# Substitutions in a nanobody against a bacterial ABC transporter domain-containing protein

The target, a bacterial ABC transporter domain-containing protein: MNSEAAPWQHDHGRRDDGAVLSGRGLVKRYGTQHALAGIDIDIQAGDAVAIVGPSGSGKTSLLHVLAGILRADSGQIFLAGQRVDQLNERKRSELRRTEFGFVFQSGMLVAELSAEENVALPSLLGGKGRKESIEAGREWLAKLGLAGKEKRRPGELSGGEAQRVAIARALTHRPKVIFADEPTGALDTRTGRATMDALLAAAADSGAAVIVVTHDRELAEAMPRTVSIRDGLIATRLAA

The starting nanobody, numbered sequentially along its chain: EVQLVESGGGLVQAGGSLRLSCVASGITISNRILAWYRQPPGNERDWVATIVEEELDYADSVKGRFTVSRDNAKNTLYLQMNSLEPEDTATYYCWDYIYDIWGQGTLVTVSS

Co-folded model of the target and the binder:
């Protein structure tokens, strides 16, 4: 257990509401159009949340702003009670590397690396030893149904298997939050459901919250919580 | 091997233009999260611009003067820099979000 504060934890703003990630009054503009027009959102530890909405609604922009990839034009973002939207770029980079995981629609694996090397790569680039990084990655691969496939390269894996490698990569450093942007959008329906189930189960096992942007309403409705966005604003919808 | 290689830097007079290139290998750049940063001499690295799918975001100091684009066929990210000022003097870096990988940088010097 690390008893010292990470570099980003000394921000002067604080919020003590039990949420692992929260946004307040988030605004994002592109020219005259508001991608986000004042979003308030709370994500609890261990939450699984689907963000849905039509094309151009702001759902992807919200994901990227919460993940610290894009900057909001105004508003506040809190991670584990610490305000993070005003961090300088060095601290933002550290936050993204240690606290967040990201899963893309296409997986975006390095073709020349094995599954275990792909999973280990973020840790290796962060300065961890190779043996430790590979062992942690193998544990995640096994949990994701890829035991025995650690040495395969992306071209030797099915689309669903490659996506599970990407999920393992996103979880290997034990983030607080996983951001998934259309994580099953390139998969057929059956493989997509299995892959989504694997993502949700792995996040729960890790204790990470997961935020999924998806156009697939059946998958979204099966998730414990769904948030609808239209014209950059939340239209609240409770999962039954 | 995943690499980002920047080029196109050089000496330019104030008011001039340069186009920087960042060529990626080992990864495809389409729909990736990529950014430009710069490090002025003796200072910390500053964010310049980010491209995420179709979304572009720019630091206030460069809005209206710098433009990011990508050419998927060439696997290359571009930074078009116009109306250059001496304060734009820096080493410019390309960055990939997924692997937190930086290029080696390309130096831009803007003289008055």
């Amino acid at each position: 257990m690390n008893s010292e504060a990470a570099p980003w934890q000394h921000d002067h703003g604080r919020r003590d509401d039990g949420a692992v990630l929260s946004g307040r009054g988030l605004v994002k503009r592109y020219g005259t159009q508001h991608a986000l027009a004042g979003i308030d959102i709370d994500i609890q530890a261990g939450d699984a949340v689907a963000i849905v909405g039509p094309s151009g609604s702001g759902k992807t922009s919200l994901l990227h702003v919460l993940a610290g990839i894009l900057r909001a034009d105004s508003g506040q973002i809190f991670l584990a009670g610490q305000r993070v939207d005003q961090l300088n770029e060095r601290k933002r980079s550290e936050l993204r590397r240690t606290e967040f995981g990201f899963v893309f629609q296409s997986g975006m694996l390095v073709a020349e690396l094995s599954a275990e090397e792909n999973v280990a790569l973020p840790s290796l680039l962060g300065g961890k030893g190779r043996k430790e990084s590979i062992e942690a990655g193998r544990e995640w691969l096994a949990k994701l149904g890829l035991a025995g496939k650690e040495k395969r390269r992306p071209g030797e894996l099915s689309g669903g298997e490659a996506q599970r490698v990407a999920i393992a990569r996103a979880l290997t450093h034990r983030p607080k939050v996983i951001f998934a942007d259309e994580p099953t959008g390139a998969l057929d329906t059956r493989t997509g459901r299995a892959t989504m189930d694997a993502l949700l189960a792995a996040a729960a096992d890790s204790g990470a919250a997961v935020i999924v942007v998806t156009h697939d309403r059946e998958l979204a409705e099966a998730m414990p919580r769904t948030v609808s966005i239209r014209d950059g604003l939340i239209a609240t919808r409770l999962a039954a | 091997e995943v690499q980002l290689v920047e080029s196109g830097g050089g000496l330019v007079q104030a008011g001039g233009s340069l186009r920087l290139s960042c060529v990626a290998s080992g990864i495809t750049i389409s729909n990736r999260i990529l950014a430009w940063y710069r490090q002025p001499p003796g200072n910390e690295r500053d964010w310049v611009a980010t491209i995420v799918e179709e979304e572009l975001d720019y630091a206030d100091s460069v809005k209206g003067r710098f433009t990011v684009s990508r050419d998927n066929a060439k696997n290359t990210l571009y930074l078009q820099m116009n109306s250059l000022e001496p304060e734009d003097t820096a080493t410019y870096y390309c960055w990939d979000y997924i692997y937190d990988i930086w290029g080696q940088g390309t130096l831009v010097t803007v003289s008055s």

All structures and binding effects here were predicted computationally, not measured.

## S30T + Y97P + D100E

S30T + Y97P + D100E severely impaired predicted binding, leaving no reliable pose. In the starting binder's CDR3, Y97 lay against target I69, R96 and F102, and D100 formed a salt bridge with target R97; S30 in CDR1 only grazed target M108. Proline removes the aromatic ring and constrains the backbone, making it a plausible but unproven cause.

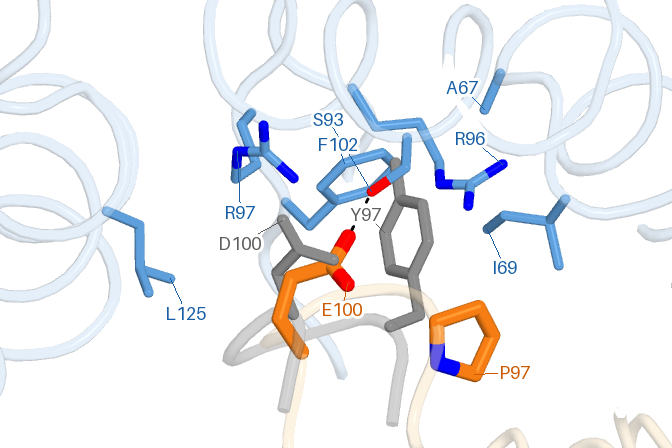
Y97P and D100E near target I69, R96, R97 and F102, with old side chains gray, new ones orange and target residues blue. In every panel, a dashed line is a polar contact in that particular model; the description keeps to bonds found in a majority of the models.

## G26Q + E53L + Y99E

With G26Q + E53L + Y99E, the binder was predicted to underperform the parent sequence. Y99 in CDR3 had packed against target V110 and L121 and hydrogen-bonded to N118, R169 and the M108 backbone. Glutamate kept only a salt bridge to R169, probably a poor exchange for nonpolar packing. In CDR2, L53 removed a like-charge pairing with target D181 but found no steady partner. Position 26 in CDR1 stayed peripheral.

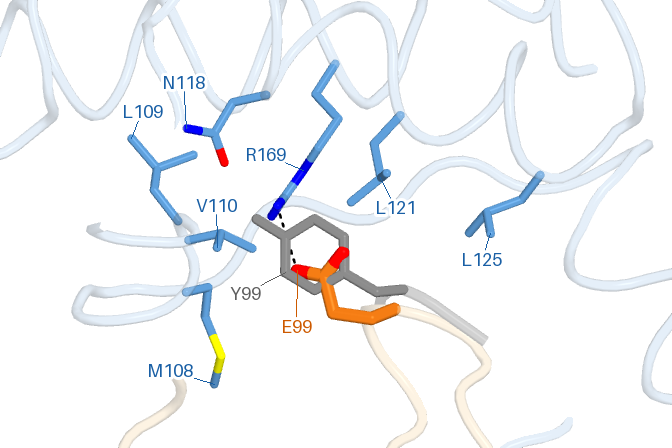
Y99E near target V110, N118, L121 and R169.

## R32Q + Y97G + I101R

R32Q + Y97G + I101R left the parent sequence the better predicted binder. G97 lost the tyrosine's packing, R101 lost isoleucine's contact with target L125, and Q32 in CDR1 only brushed target M108. Binder E55 and Y99 also lost hydrogen bonds, suggesting that removing packing loosened the wider interface.

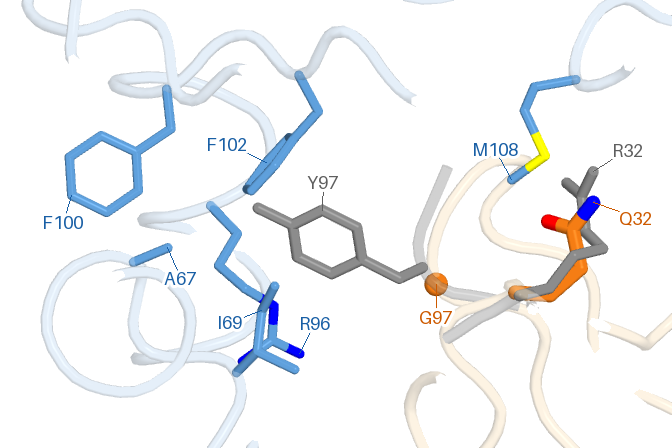
Y97G and R32Q near target I69, R96, F102 and M108.

## Y97K + Y99Q + I101V

The prediction was that Y97K + Y99Q + I101V greatly weakened binding, and no dependable pose emerged. Both CDR3 tyrosines gave way to flexible polar side chains, and the residue beside target L125 shrank. Lysine may also have been unwelcome near positively charged target R96.

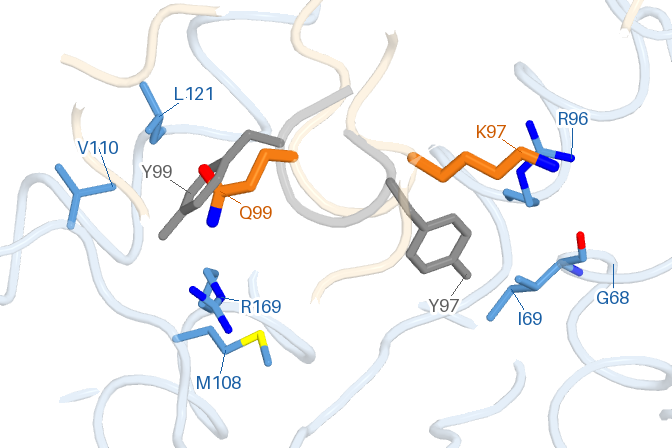
Y99Q and Y97K, laid onto the parent's pose, near target I69, R96, V110 and L121.

## Y99M

Y99M improved predicted binding and became the parent sequence. Methionine gave up the tyrosine's hydrogen bonds but kept its packing against target V110 and L121, implying that nonpolar contact mattered more here. Binder D100 gained contact with target L125, while W95 lost target R96 and Y97 lost target I69. These shifts did not clearly explain the gain.

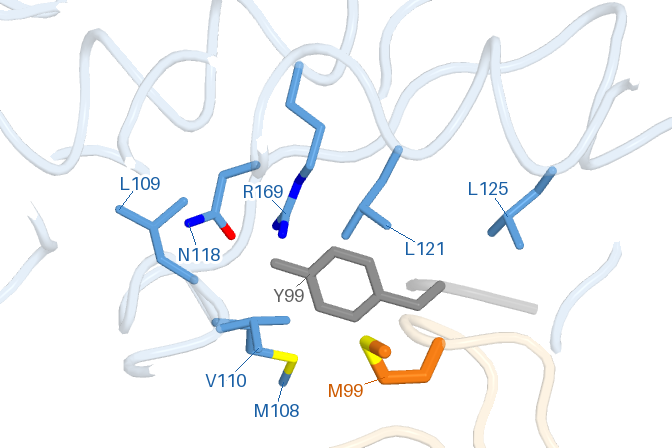
Y99M near target V110, N118, L121 and R169.

## N31S + V52L + Y97W

Carrying N31S + V52L + Y97W, the binder fell behind the parent sequence in predicted binding. W97 added target I69 and F102 to the tyrosine's contacts with R96 and F104. In CDR2, however, V52 had touched target H64, I69 and L70, whereas L52 reached only H64, and binder E55 lost its hydrogen bond to target Y30. S31 in CDR1 stayed marginal. The larger side chains may have displaced CDR2.

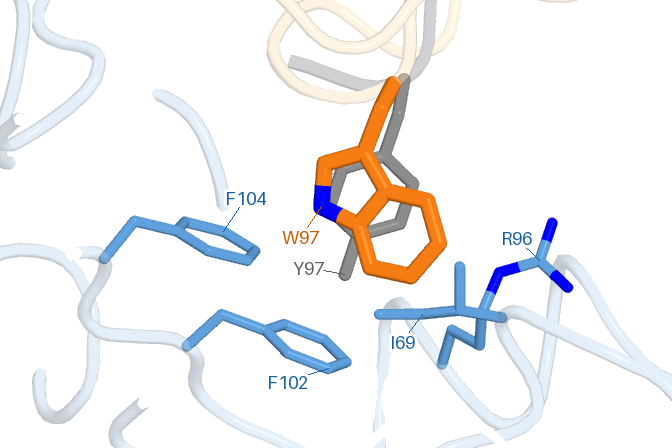
Y97W near target I69, R96, F102 and F104.

## G26H + D57N + Y97F

After G26H + D57N + Y97F, the parent sequence remained the stronger modelled binder. D57 in CDR2 had made a salt bridge with target K28 and a hydrogen bond to the R71 backbone. Neutral asparagine instead hydrogen-bonded to target K28 and Y30 and touched L70. F97 packed against target I69, R96 and F102, while H26 stayed peripheral. Losing the charge pair may have contributed, although binder E55 and I98 also lost contacts.

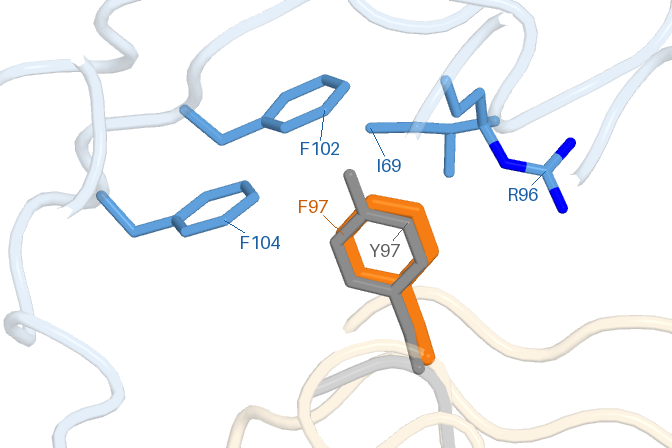
Y97F near target I69, R96, F102 and F104.

## N31D + E55P + L56T

N31D + E55P + L56T was computed to weaken binding. E55 in CDR2 had hydrogen-bonded to target Y30, S61 and H64; proline, with no polar side chain, merely rested against Y30. That loss probably outweighed D31's closer contact with target S106, while position 56 stayed marginal. Binder D60 also came near the like-charged target D73.

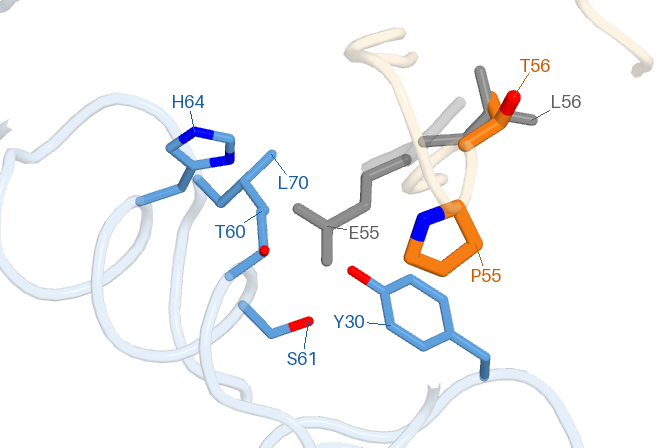
E55P and L56T near target Y30, S61, H64 and L70.

## G26E + N31Y + Y97R

G26E + N31Y + Y97R sharply impaired predicted binding and gave no trustworthy pose. Positions 26 and 31 had been at the fringe, whereas Y97 had packed against target R96 and F104. As with lysine earlier, trading its ring for a positive charge near R96 was a likely liability.

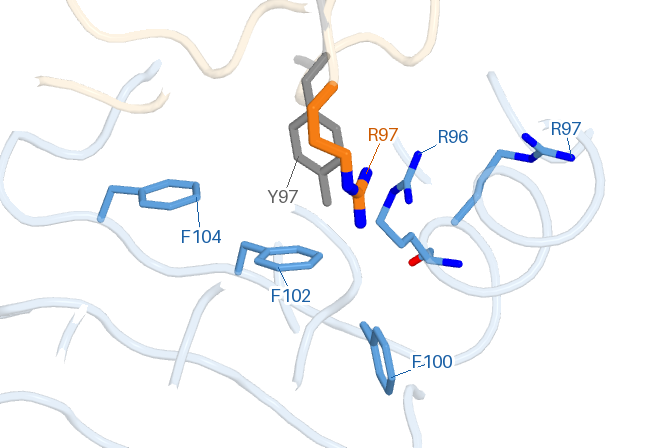
Y97R near target R96, F102 and F104.

## G26A + V52K + E55I

With G26A + V52K + E55I, predicted binding fell far below that of the parent sequence, and the pose was unresolved. G26 had contributed little. Lysine put a charge where valine had met target I69 and L70, and isoleucine could not supply E55's hydrogen bonds. Either mismatch could have upset CDR2.

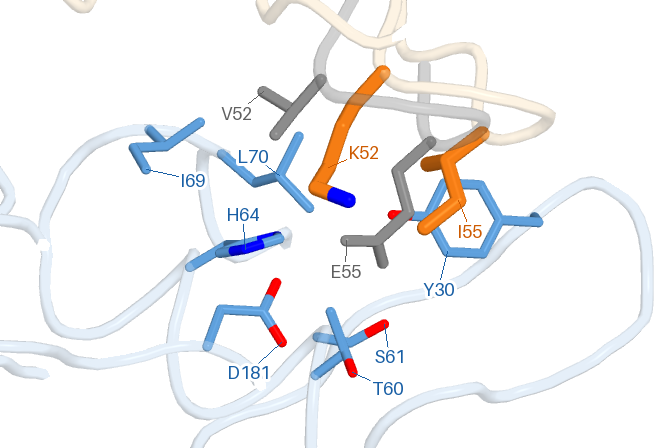
E55I and V52K near target Y30, S61, H64, I69 and L70.

## I98N

I98N left the parent sequence ahead in predicted binding. Isoleucine at this CDR3 position had packed against target F104 and R169; asparagine kept only F104. Because this substitution came alone, it was good evidence that the site preferred a nonpolar side chain to a small amide.

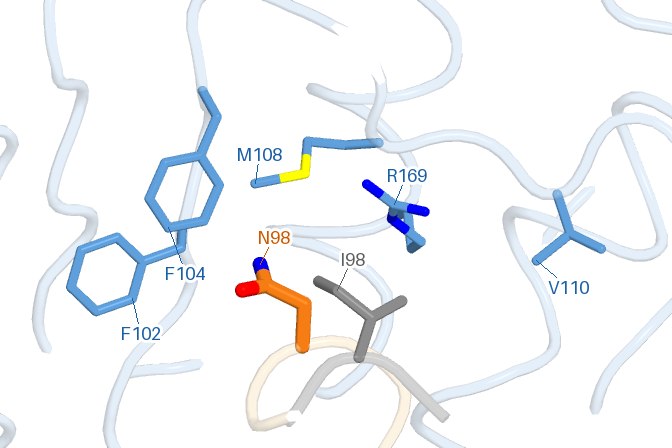
I98N near target F104, M108 and R169.

## T28S + I98L + M99Y

T28S + I98L + M99Y was predicted to strengthen binding and became the parent sequence. L98 kept the contacts with target F104 and R169. The restored Y99 packed against target V110, L121, P122, L125 and R169, and hydrogen-bonded to R169 and the M108 backbone. Position 28 in CDR1 had no steady contact before or after. Since methionine had earlier beaten tyrosine, the preference at 99 apparently depended on context, perhaps on leucine next door.

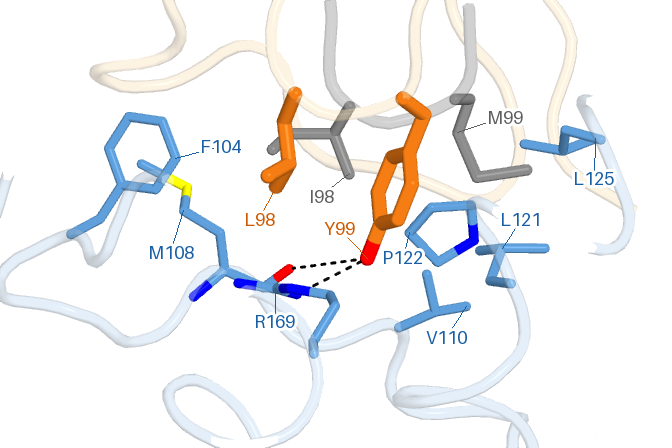
M99Y and I98L near target F104, V110, L121, L125 and R169.

## D57A + W95I + D100T

D57A + W95I + D100T greatly impaired predicted binding, with no credible pose remaining. It removed the carboxylates paired with target K28 and R97, along with the CDR3 tryptophan resting on target R96. Weakening both loops together probably explained the size of the loss.

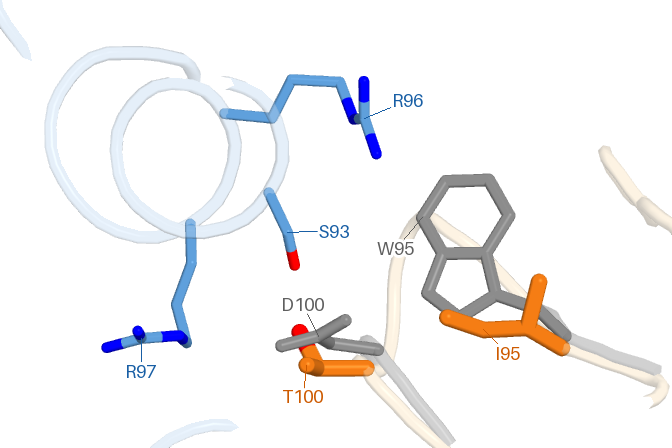
D100T and W95I, laid onto the parent's pose, near target S93, R96 and R97.

## N31D + R32G + E53R

With N31D + R32G + E53R, the binder was predicted to outbind the parent sequence, and these substitutions were kept. R53 turned the like-charge pairing with target D181 into a salt bridge. D31 hydrogen-bonded to target S106 and packed against M108, which G32 now only skimmed, and binder I33 gained contact with target F102. The charge reversal was an appealing explanation, but it was never tested alone.

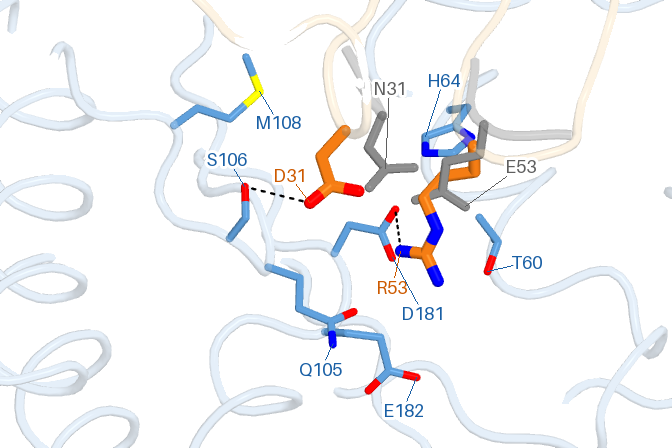
E53R and N31D near target S106, M108 and D181.

## What the predictions favored

The best design carried T28S + N31D + R32G + E53R + I98L. It had a confidently modelled interface and was predicted to bind far better than the start.

Its sequence: EVQLVESGGGLVQAGGSLRLSCVASGISISDGILAWYRQPPGNERDWVATIVREELDYADSVKGRFTVSRDNAKNTLYLQMNSLEPEDTATYYCWDYLYDIWGQGTLVTVSS

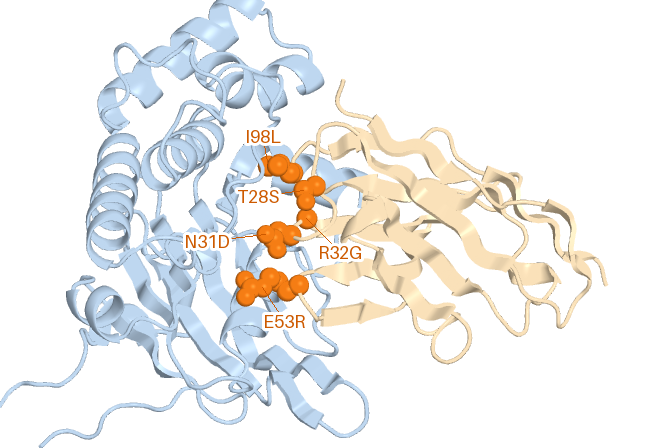
The final complex, with the target pale blue, the binder pale orange and side chains that differ from the start as orange spheres.

The predictions favored nonpolar packing at the center: binder I33, V52, Y97 and L98 covered target I69, L70, F102 and F104. Position 99 suited tyrosine or methionine against target L121, depending on context. Every variant replacing Y97 fared worse, though each also carried other substitutions.

Around that core, they favored complementary polar groups: binder D57 with target K28, D100 with R97, R53 with D181, D31 with S106, and E55 with Y30, S61 and H64. Binder W95 on target R96, and framework Y37 and W47 on target E89 and R71, stayed in place.

The predictions argued against a small polar residue at binder position 98 and, less directly, against losing the ring at 97, putting glutamate or glutamine at 99, enlarging or charging 52, and removing the carboxylates at 55, 57 and 100.